Target, the bacterial flavoprotein WrbA: MSPAKTLLIVYHSQSGNTERLARCVAEGASEAEGVSVRCLRAFDAGVDDLARCDGLLLGTPENFGTMSGALKDFFDRTFYPLEGQLTGLPYAVFVSAGNDGTNAVREIGRIANGYGWREVAPACIARGEVTETHLGECRDLGRAMAEGLAMGVF
Starting design, an 88-residue minibinder: EEIEFEIEFDEDNIDKNLERVKKLFEKFVRRFERRGDDESRRIYREGLKLFGKVVHPLRHGDEEDYEELKKDMKKFKKYLKKYFERDQ

Co-folded model of the target and the binder:
């Protein structure tokens, strides 16, 4: 009997857009058996949550050309306590943005390199109003991440 | 080395089908980690979507339409080949 894999979703949302994306990521991921899906706001997530997960999905709005302060705070609180312990952790990113979102993804990637994490899917970026297409892409991302963890692909 | 994307669906051996899909997708993921152009990322995203559609019924036994699963596996193979051909 194999222990369940844990997929951790950590996000921040100001206007609700990123939360809508995160909900669909969690819905898609929950379709996979054998995977425990945990979805937490960045201020509610910490070292213990990160240390126990087998895969990670990070969600943020892009505000002022970068990730949310709440997500940055999560990184600031968890990096040194876990430095060197999460090498190879599979992750991916989803972003809500006005018209870009790419810099938030880039900056998260730079931090992820510091932890030694492994990006396993392209970021999902919802530009402008969040559409059903954006929500569907996030649902697909969540499903693929969870199924990949369950199979040991990641 | 020969790049082979042969997925022969075996109606009597679900575990072998899963192992074949897993091995092909592992090659797909490895190539993503080494590529950055937008078109390759787009093709990879489509392949990832199809991976989820193929793996879910194989792992959970929920799929009752055998022909639909075969069709999705064929699409998955096609996208994998397309992605690897762009790598060349």
């Amino acid at each position: 009997m194999s222990p369940a894999k844990t997929l951790l979703i950590v996000y921040h949302s100001q206007s609700g857009n990123t939360e809508r994306l995160a909900r669909c990521v969690a819905e898609g991921a929950s379709e996979a058996e054998g995977v425990s899906v945990r979805c937490l706001r960045a201020f509610d997530a910490g070292v213990d949550d990160l240390a126990r997960c087998d895969g990670l999905l990070l969600g943020t709005p892009e505000n002022f050309g970068t990730m949310s302060g709440a997500l940055k705070d999560f990184f600031d609180r968890t990096f040194y306590p876990l430095e060197g312990q999460l090498t190879g952790l599979p992750y991916a990113v989803f972003v809500s943005a006005g018209n870009d979102g790419t810099n938030a993804v880039r900056e998260i990637g730079r931090i992820a390199n510091g932890y030694g994490w492994r990006e396993v899917a392209p970021a999902c970026i919802a530009r402008g109003e969040v559409t059903e297409t954006h929500l569907g892409e996030c649902r697909d991302l969540g499903r693929a991440m969870a199924e990949g963890l369950a199979m040991g692909v990641f | 080395e020969e790049i082979e994307f042969e997925i022969e669906f075996d109606e009597d051996n679900i575990d072998k089908n899963l192992e074949r899909v897993k091995k092909l997708f592992e090659k797909f993921v490895r190539r993503f980690e080494r590529r950055g152009d937008d078109e390759s990322r787009r093709i990879y995203r489509e392949g990832l979507k199809l991976f989820g559609k193929v793996v879910h019924p194989l792992r959970h036994g929920d799929e009752e339409d055998y022909e639909e699963l075969k069709k999705d596996m064929k699409k998955f193979k096609k996208y994998l080949k397309k992605y690897f051909e762009r790598d060349q």

The target site combines a helical stretch from Asp140 to Met151 with the loops Arg118 to Pro122 and Gly152 to Phe154, plus Glu31 and Glu33 nearby. It is part greasy (Val120, Pro122, Ala144, Met151, Val153, Phe154) and part charged, with acidic Glu31, Glu33, Glu119, Asp140 and Glu147 set against basic Arg118 and Arg143. The binder meets it with two helices. On helix 1, Phe25 and Val29 lie against the Val153–Phe154 end, and Phe32 covers Glu119 to Pro122. On helix 2, Tyr44 and Arg45 sit at Pro122, Leu48 at Ala144, and Phe51 and Val55 near Glu147 and Met151. All structures here are computed models, and whether a replacement strengthens, weakens or preserves binding is likewise a computed judgement, not a measurement. Each step is compared with the working design, the best one so far.

Step 1 combines Leu18Tyr, Phe32Tyr and Leu48Lys. The binder carrying them is predicted to underperform the working design by a wide margin, so none is kept. Before the change, Leu18 only grazes target Met151, Phe32 covers Glu119 to Pro122, and Leu48 rests on Ala144. Afterwards the model is too uncertain for contacts to be read. Lysine's charge may suit the small, nonpolar Ala144 poorly, but the three replacements are not separated.

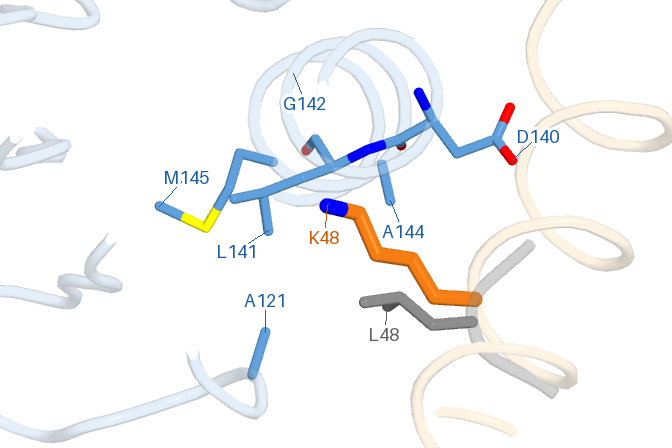
Leu48Lys near target Ala121, Asp140, Leu141 and Ala144, with the old side chain gray, the new one orange and the target's residues blue. Here and below, any dashes link polar atoms that lie close in one sampled model; the description keeps to bonds found in a majority of the models.

Step 2 makes one replacement, Phe32Thr. If we introduce it, what we expect to see is much looser binding, and Phe32 stays. The phenylalanine lies across target Glu119, Val120, Ala121 and Pro122; with threonine, the complex is no longer modelled with confidence. The likely reason is size: threonine is too small to cover the same loop.

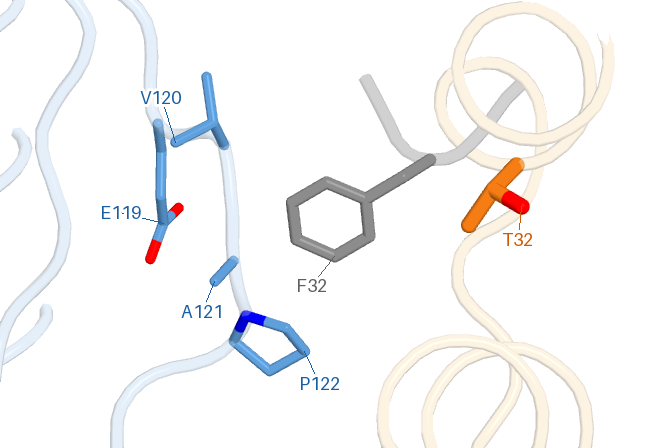
Phe32Thr beside target Glu119, Val120, Ala121 and Pro122.

Step 3 pairs Phe25Leu with Val29Leu. Predicted affinity following this pair turns out higher, and both leucines enter the working design. Leu25 keeps its contact with target Val153 but gives up Phe154, while Leu29 holds Phe154 and adds Val120. Elsewhere, binder Lys49 gains a salt bridge with Asp140, whereas Arg59 and His60 lose hydrogen bonds to the backbone of target Glu33. The longer side chain at 29 may fill the surface better, though neither leucine is tested alone.

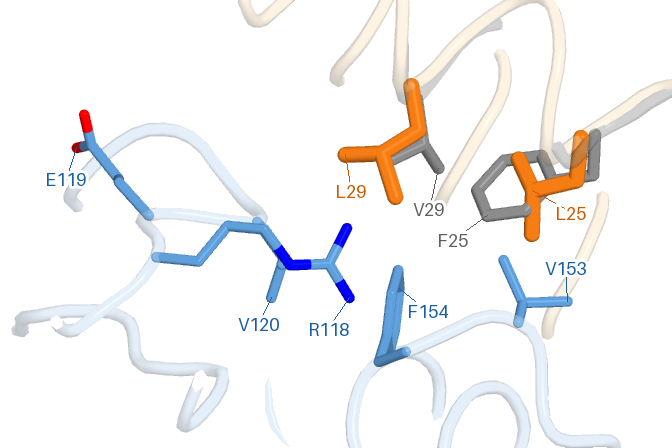
Val29Leu and Phe25Leu near target Arg118, Val120, Val153 and Phe154.

Step 4 brings in Leu29Gln, Phe32Tyr, Glu39Asp and Arg45Leu. With all four, the binder is predicted to fall far short of the working design, which stays unchanged. Leu29 had rested on target Val120 and Phe154, Phe32 on Glu119 to Pro122, and Arg45 on Pro122 with a hydrogen bond to the backbone of Ala123; Glu39 had no steady contact. The new model gives no dependable interface. Polar glutamine in a greasy spot is one plausible cost, but the set cannot be untangled.

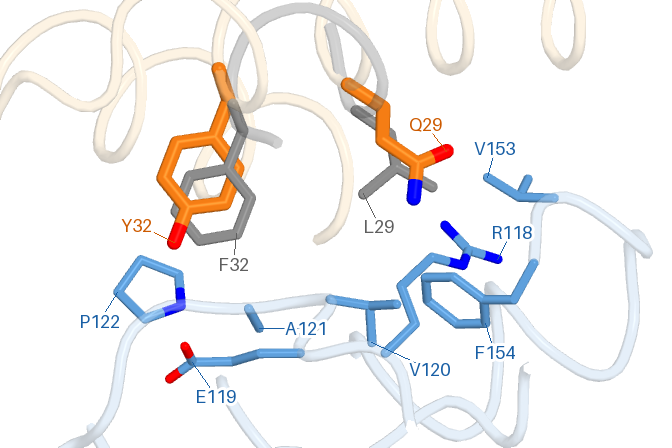
Leu29Gln and Phe32Tyr near target Val120, Pro122 and Phe154.

Step 5 tests Glu33Leu on its own. Introducing it should give much looser binding, according to the prediction, so binder Glu33 is retained. Glu33 forms a salt bridge with target Arg118 and lies against it; Leu33 still touches the arginine but cannot pair with its charge. Binder Glu26 also loses its contact with Val153. The missing charge pair is the probable main cost.

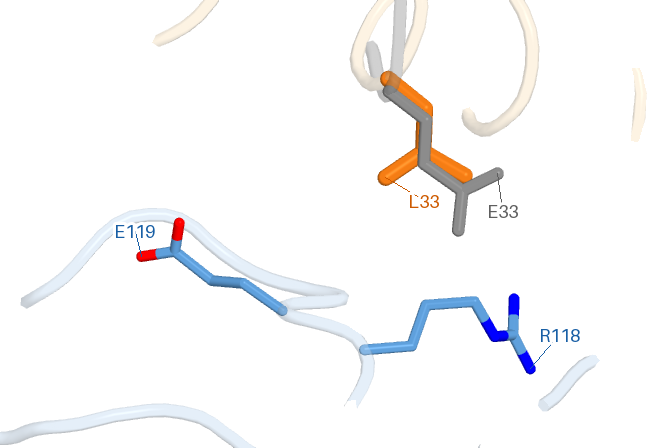
Glu33Leu beside target Arg118 and Glu119.

Step 6 is Arg59Lys alone. Computed binding affinity turns out higher, and Lys59 joins the working design. The arginine makes only slight contact with target Glu33, Glu147, Ala150 and Met151, and the lysine makes even less, grazing Glu33. Both are positively charged, which fits the acidic surroundings, but the contacts do not explain why lysine does better.

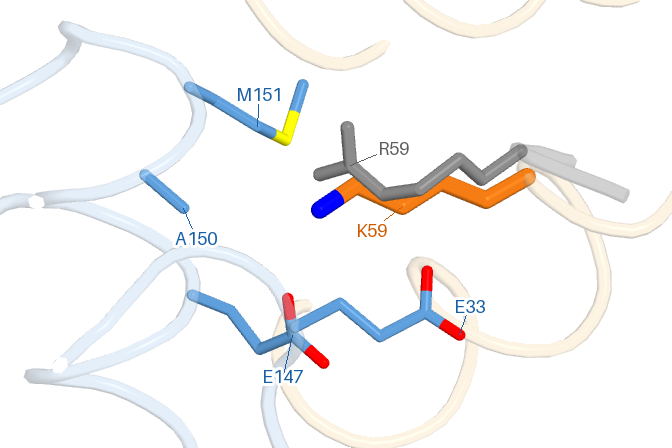
Arg59Lys near target Glu33, Glu147, Ala150 and Met151.

Step 7 combines Leu25Met, Phe32Tyr and Lys49Val. This binder is predicted to outperform the working design, and all three replacements are carried forward. Met25 stays on target Val153. Tyr32 keeps the whole Glu119 to Pro122 contact and adds a hydrogen bond to Glu119. Val49 still touches Asp140 but gives up the salt bridge, and Phe51 newly reaches Val153. The added hydrogen bond may help, though the gain belongs to the set. Tyr32 also occurs in steps 1 and 4, so it need not be what fails there.

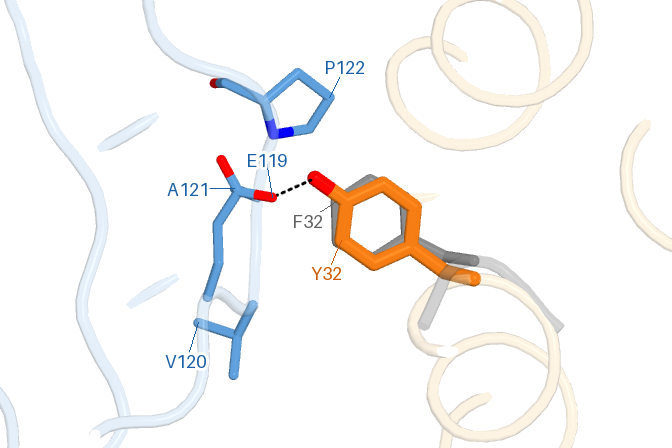
Phe32Tyr beside target Glu119, Val120, Ala121 and Pro122.

Step 8 joins Arg45Met to Val55Ala. With both in place, the prediction is much looser binding, and neither is kept. Arg45 hydrogen-bonds to the backbone of target Pro122 and Ala123; Met45 instead lies on Ala121 and Pro122. Val55 touches Glu147 and Met151, but Ala55 has no steady contact. Lys22 also loses its hydrogen bond to the backbone of Met151. Lost polar contacts and lost bulk may both contribute, and this step cannot apportion them.

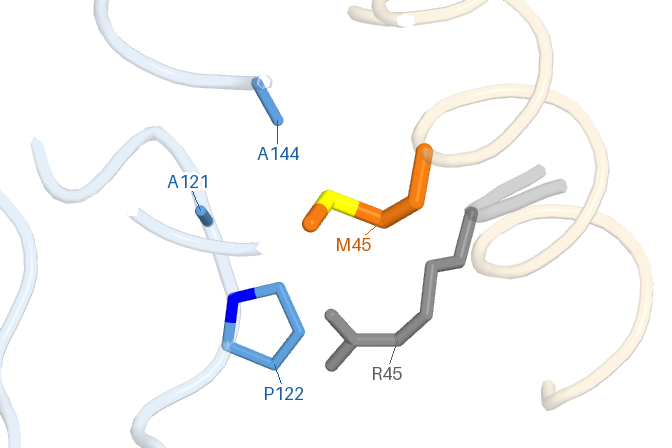
Arg45Met near target Ala121, Pro122 and Ala144.

Step 9 isolates Val55Ala. Affinity is predicted to turn out lower, by a plain rather than a large margin, so Val55 remains. Alanine keeps the contact with target Glu147 but loses Met151, and Lys22 again loses its hydrogen bond to the Met151 backbone. The smaller side chain probably leaves Met151 less well covered.

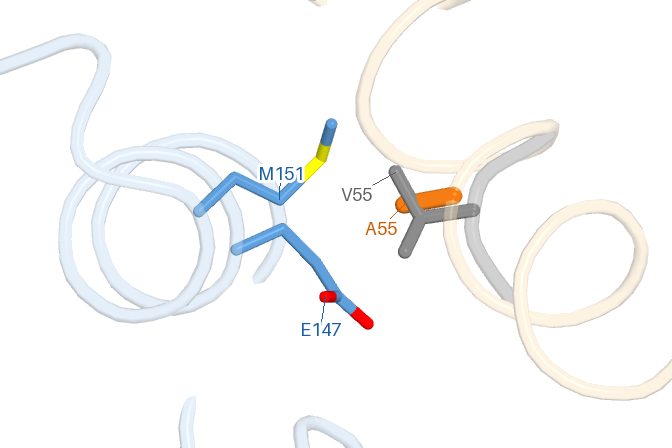
Val55Ala beside target Glu147 and Met151.

Step 10 introduces Leu29Val, Tyr44Lys and Lys59Trp. The resulting binder is predicted to do far worse than the working design, and all three are dropped. Leu29 had covered target Val120 and Phe154; Tyr44 had touched Val120 and Pro122 and hydrogen-bonded to the Val120 backbone; Lys59 had only grazed Glu33 and Glu147. No reliable set of new contacts emerges. Replacing an aromatic ring with a charged chain at 44 may be costly, but the step does not isolate it.

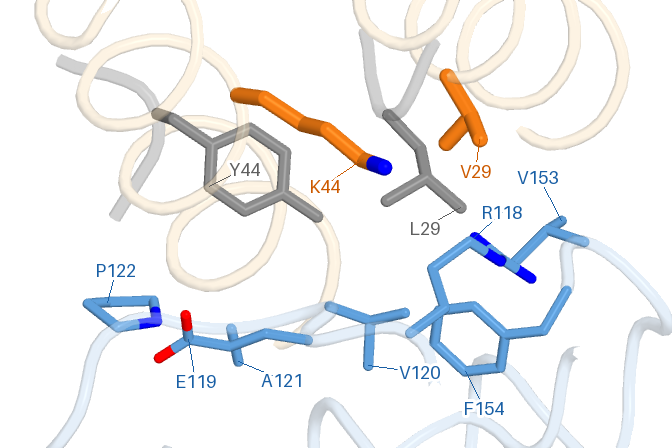
Tyr44Lys and Leu29Val near target Val120, Pro122 and Phe154.

Step 11 isolates Arg45Met. If we introduce it alone, the model again expects much looser binding, and Arg45 stays. Methionine gains contact with target Leu141 and Ala144 and keeps Pro122, but the arginine's hydrogen bonds to the backbone of Pro122 and Ala123 disappear. Leu29 loses Val120, while Lys22 and Tyr32 lose their hydrogen bonds to the Met151 backbone and to Glu119. In this setting, the extra greasy contact apparently does not repay the polar losses.

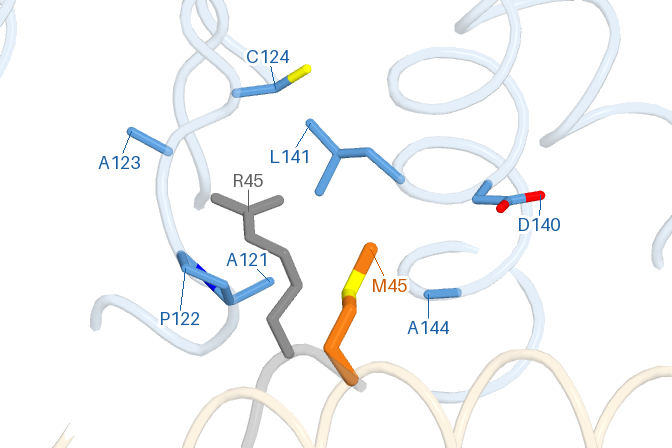
Arg45Met near target Pro122, Ala123, Leu141 and Ala144.

Step 12 pairs Glu26Ser with Tyr44Ile. Predicted affinity following the pair turns out much lower, and the working design is unchanged. Ser26 merely grazes target Val153, which Glu26 had covered. Ile44 keeps Pro122 but loses Val120 and the hydrogen bond to its backbone. Contacts from Leu29 and Tyr32 to Val120 go too, as does Tyr32's hydrogen bond to Glu119. Isoleucine cannot replace tyrosine's hydrogen bond, a likely but unisolated part of the cost.

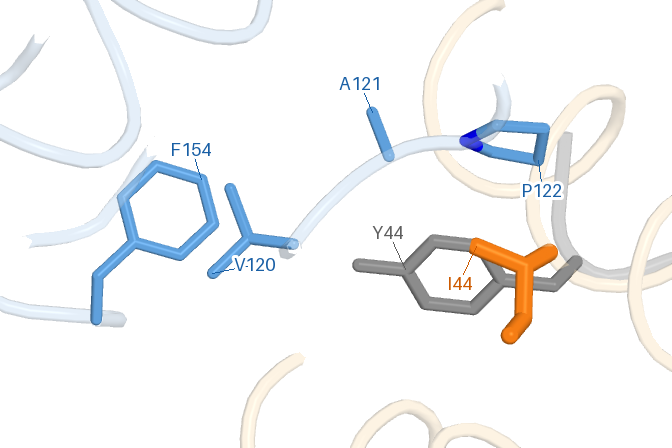
Tyr44Ile near target Val120, Ala121, Pro122 and Phe154.

Step 13 pairs Glu26Ala with Tyr44Phe. The binder carrying both is predicted to trail the working design by a large margin, and neither is adopted. Ala26 has only a slight contact with target Val153. Phe44 keeps the aromatic ring and its contact with Pro122, but loses Val120 and the backbone hydrogen bond there. This suggests that a ring without the hydroxyl is not enough at 44, although the change at 26 may share the blame.

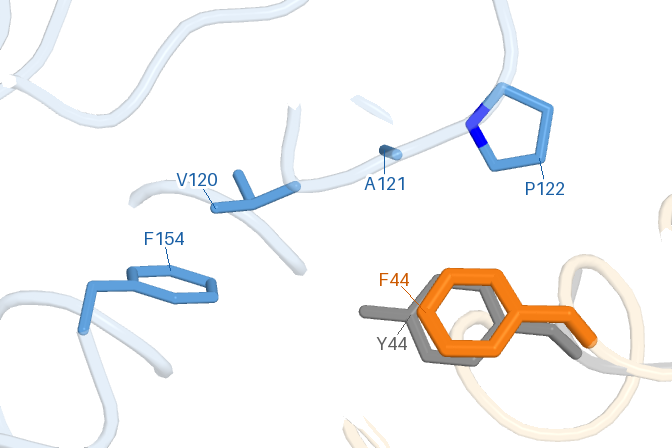
Tyr44Phe near target Val120, Ala121, Pro122 and Phe154.

Step 14 combines Leu24Ala, Arg45Met, Leu48Phe and Pro57Gly. With these four, we should see tighter binding, by the model's estimate, and all are carried forward. Met45 gives up the backbone hydrogen bonds but touches target Pro122 and Leu141. Phe48 keeps Ala121 and Ala144 and adds Phe154. Positions 24 and 57 have no steady target contact before or after, while His56 gains Glu31. Since Arg45Met alone is predicted to be harmful, its partners seem to offset it; the larger, aromatic Phe48 may help, but no variant proves it.

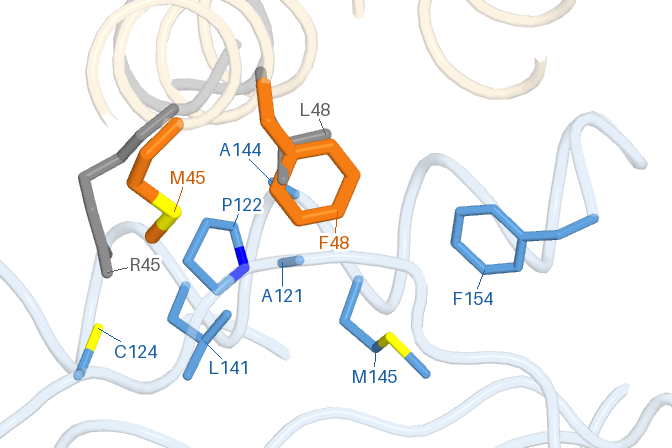
Leu48Phe and Arg45Met near target Ala121, Pro122, Leu141, Ala144 and Phe154.

Step 15 introduces Leu29Asn, Tyr32Asn and Arg41Tyr. Binding affinity is predicted to turn out lower, a plain loss, and none is kept. Asn29 gains hydrogen bonds to target Arg118 and the Val120 backbone while still touching Phe154. Asn32, however, only grazes Glu119 and Val120, and Tyr41 keeps Pro122 but loses Arg41's salt bridge with Glu119. Asparagine's small size at 32 probably uncovers the loop, though the three changes arrive together.

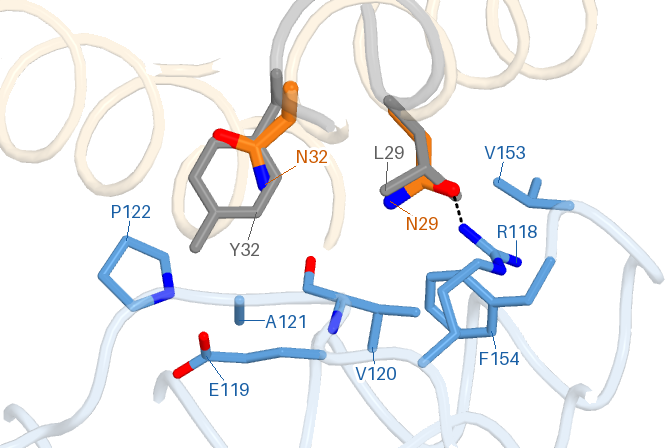
Leu29Asn and Tyr32Asn near target Arg118, Glu119, Val120, Pro122 and Phe154.

Step 16 combines Glu26Val, Leu29Phe, Tyr32Thr and Tyr44Leu. This version is predicted to underperform the working design heavily, and it is set aside. Val26 stays on target Val153, and Phe29 covers Val120, Val153 and Phe154. Thr32 and Leu44, by contrast, have no steady target contact, so both tyrosines' hydrogen bonds and their cover over Pro122 are gone. Losing two aromatic side chains is the likeliest cost, without separating one from the other.

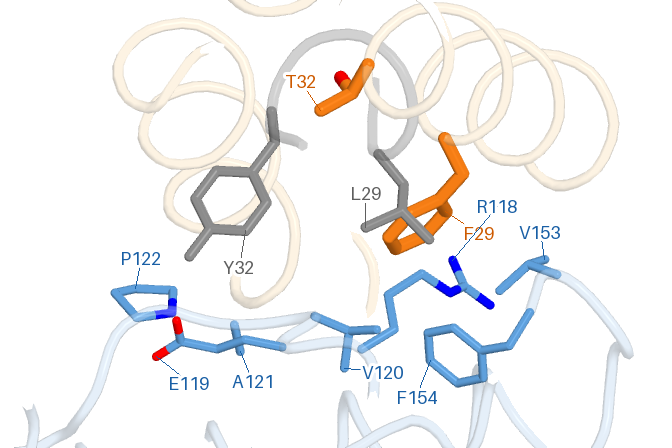
Leu29Phe and Tyr32Thr near target Arg118, Glu119, Val120, Pro122 and Phe154.

The best design overall is the one from step 14, predicted to bind far better than the starting design: EEIEFEIEFDEDNIDKNLERVKKAMEKFLRRYERRGDDESRRIYMEGFVLFGKVVHGLKHGDEEDYEELKKDMKKFKKYLKKYFERDQ

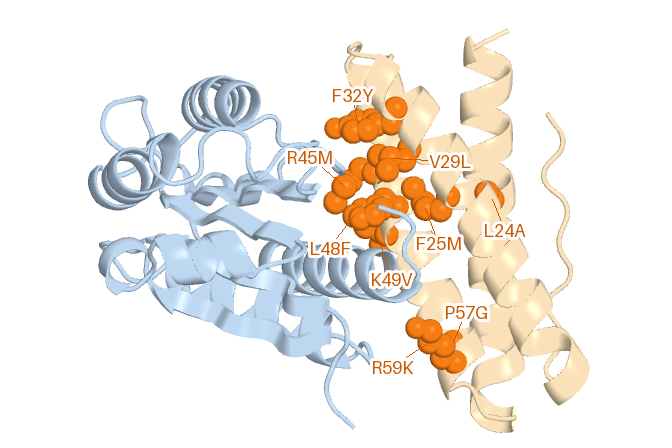
The whole final complex, with the target pale blue, the binder pale orange and the side chains that differ from the start shown as orange spheres.

For this target, the predictions favor an aromatic side chain at binder position 32 over the Glu119–Pro122 loop. Phenylalanine and tyrosine both serve, whereas threonine is strongly disfavored even alone. Position 44 appears to want tyrosine, with its ring near Pro122 and its hydrogen bond to the Val120 backbone; every substitute does much worse, though always alongside other changes. Glu33 should keep its negative charge facing target Arg118. Position 55 needs at least valine's bulk against Met151, and lysine is preferred over arginine at 59, near acidic Glu33 and Glu147.

Other lessons are less certain. Leucine at 29 suits Val120 and Phe154, and Glu26 is best left in place, but their substitutes are never tested alone. Methionine at 45 depends on context: harmful alone, acceptable beside Phe48, Ala24 and Gly57. A large nonpolar side chain at 48 looks sensible against Ala121, Ala144 and Phe154, and a charged one looks risky. In general, the predictions advise against shrinking the side chains that cover the greasy loops, or giving up a charge pair or hydrogen bond without something to compensate.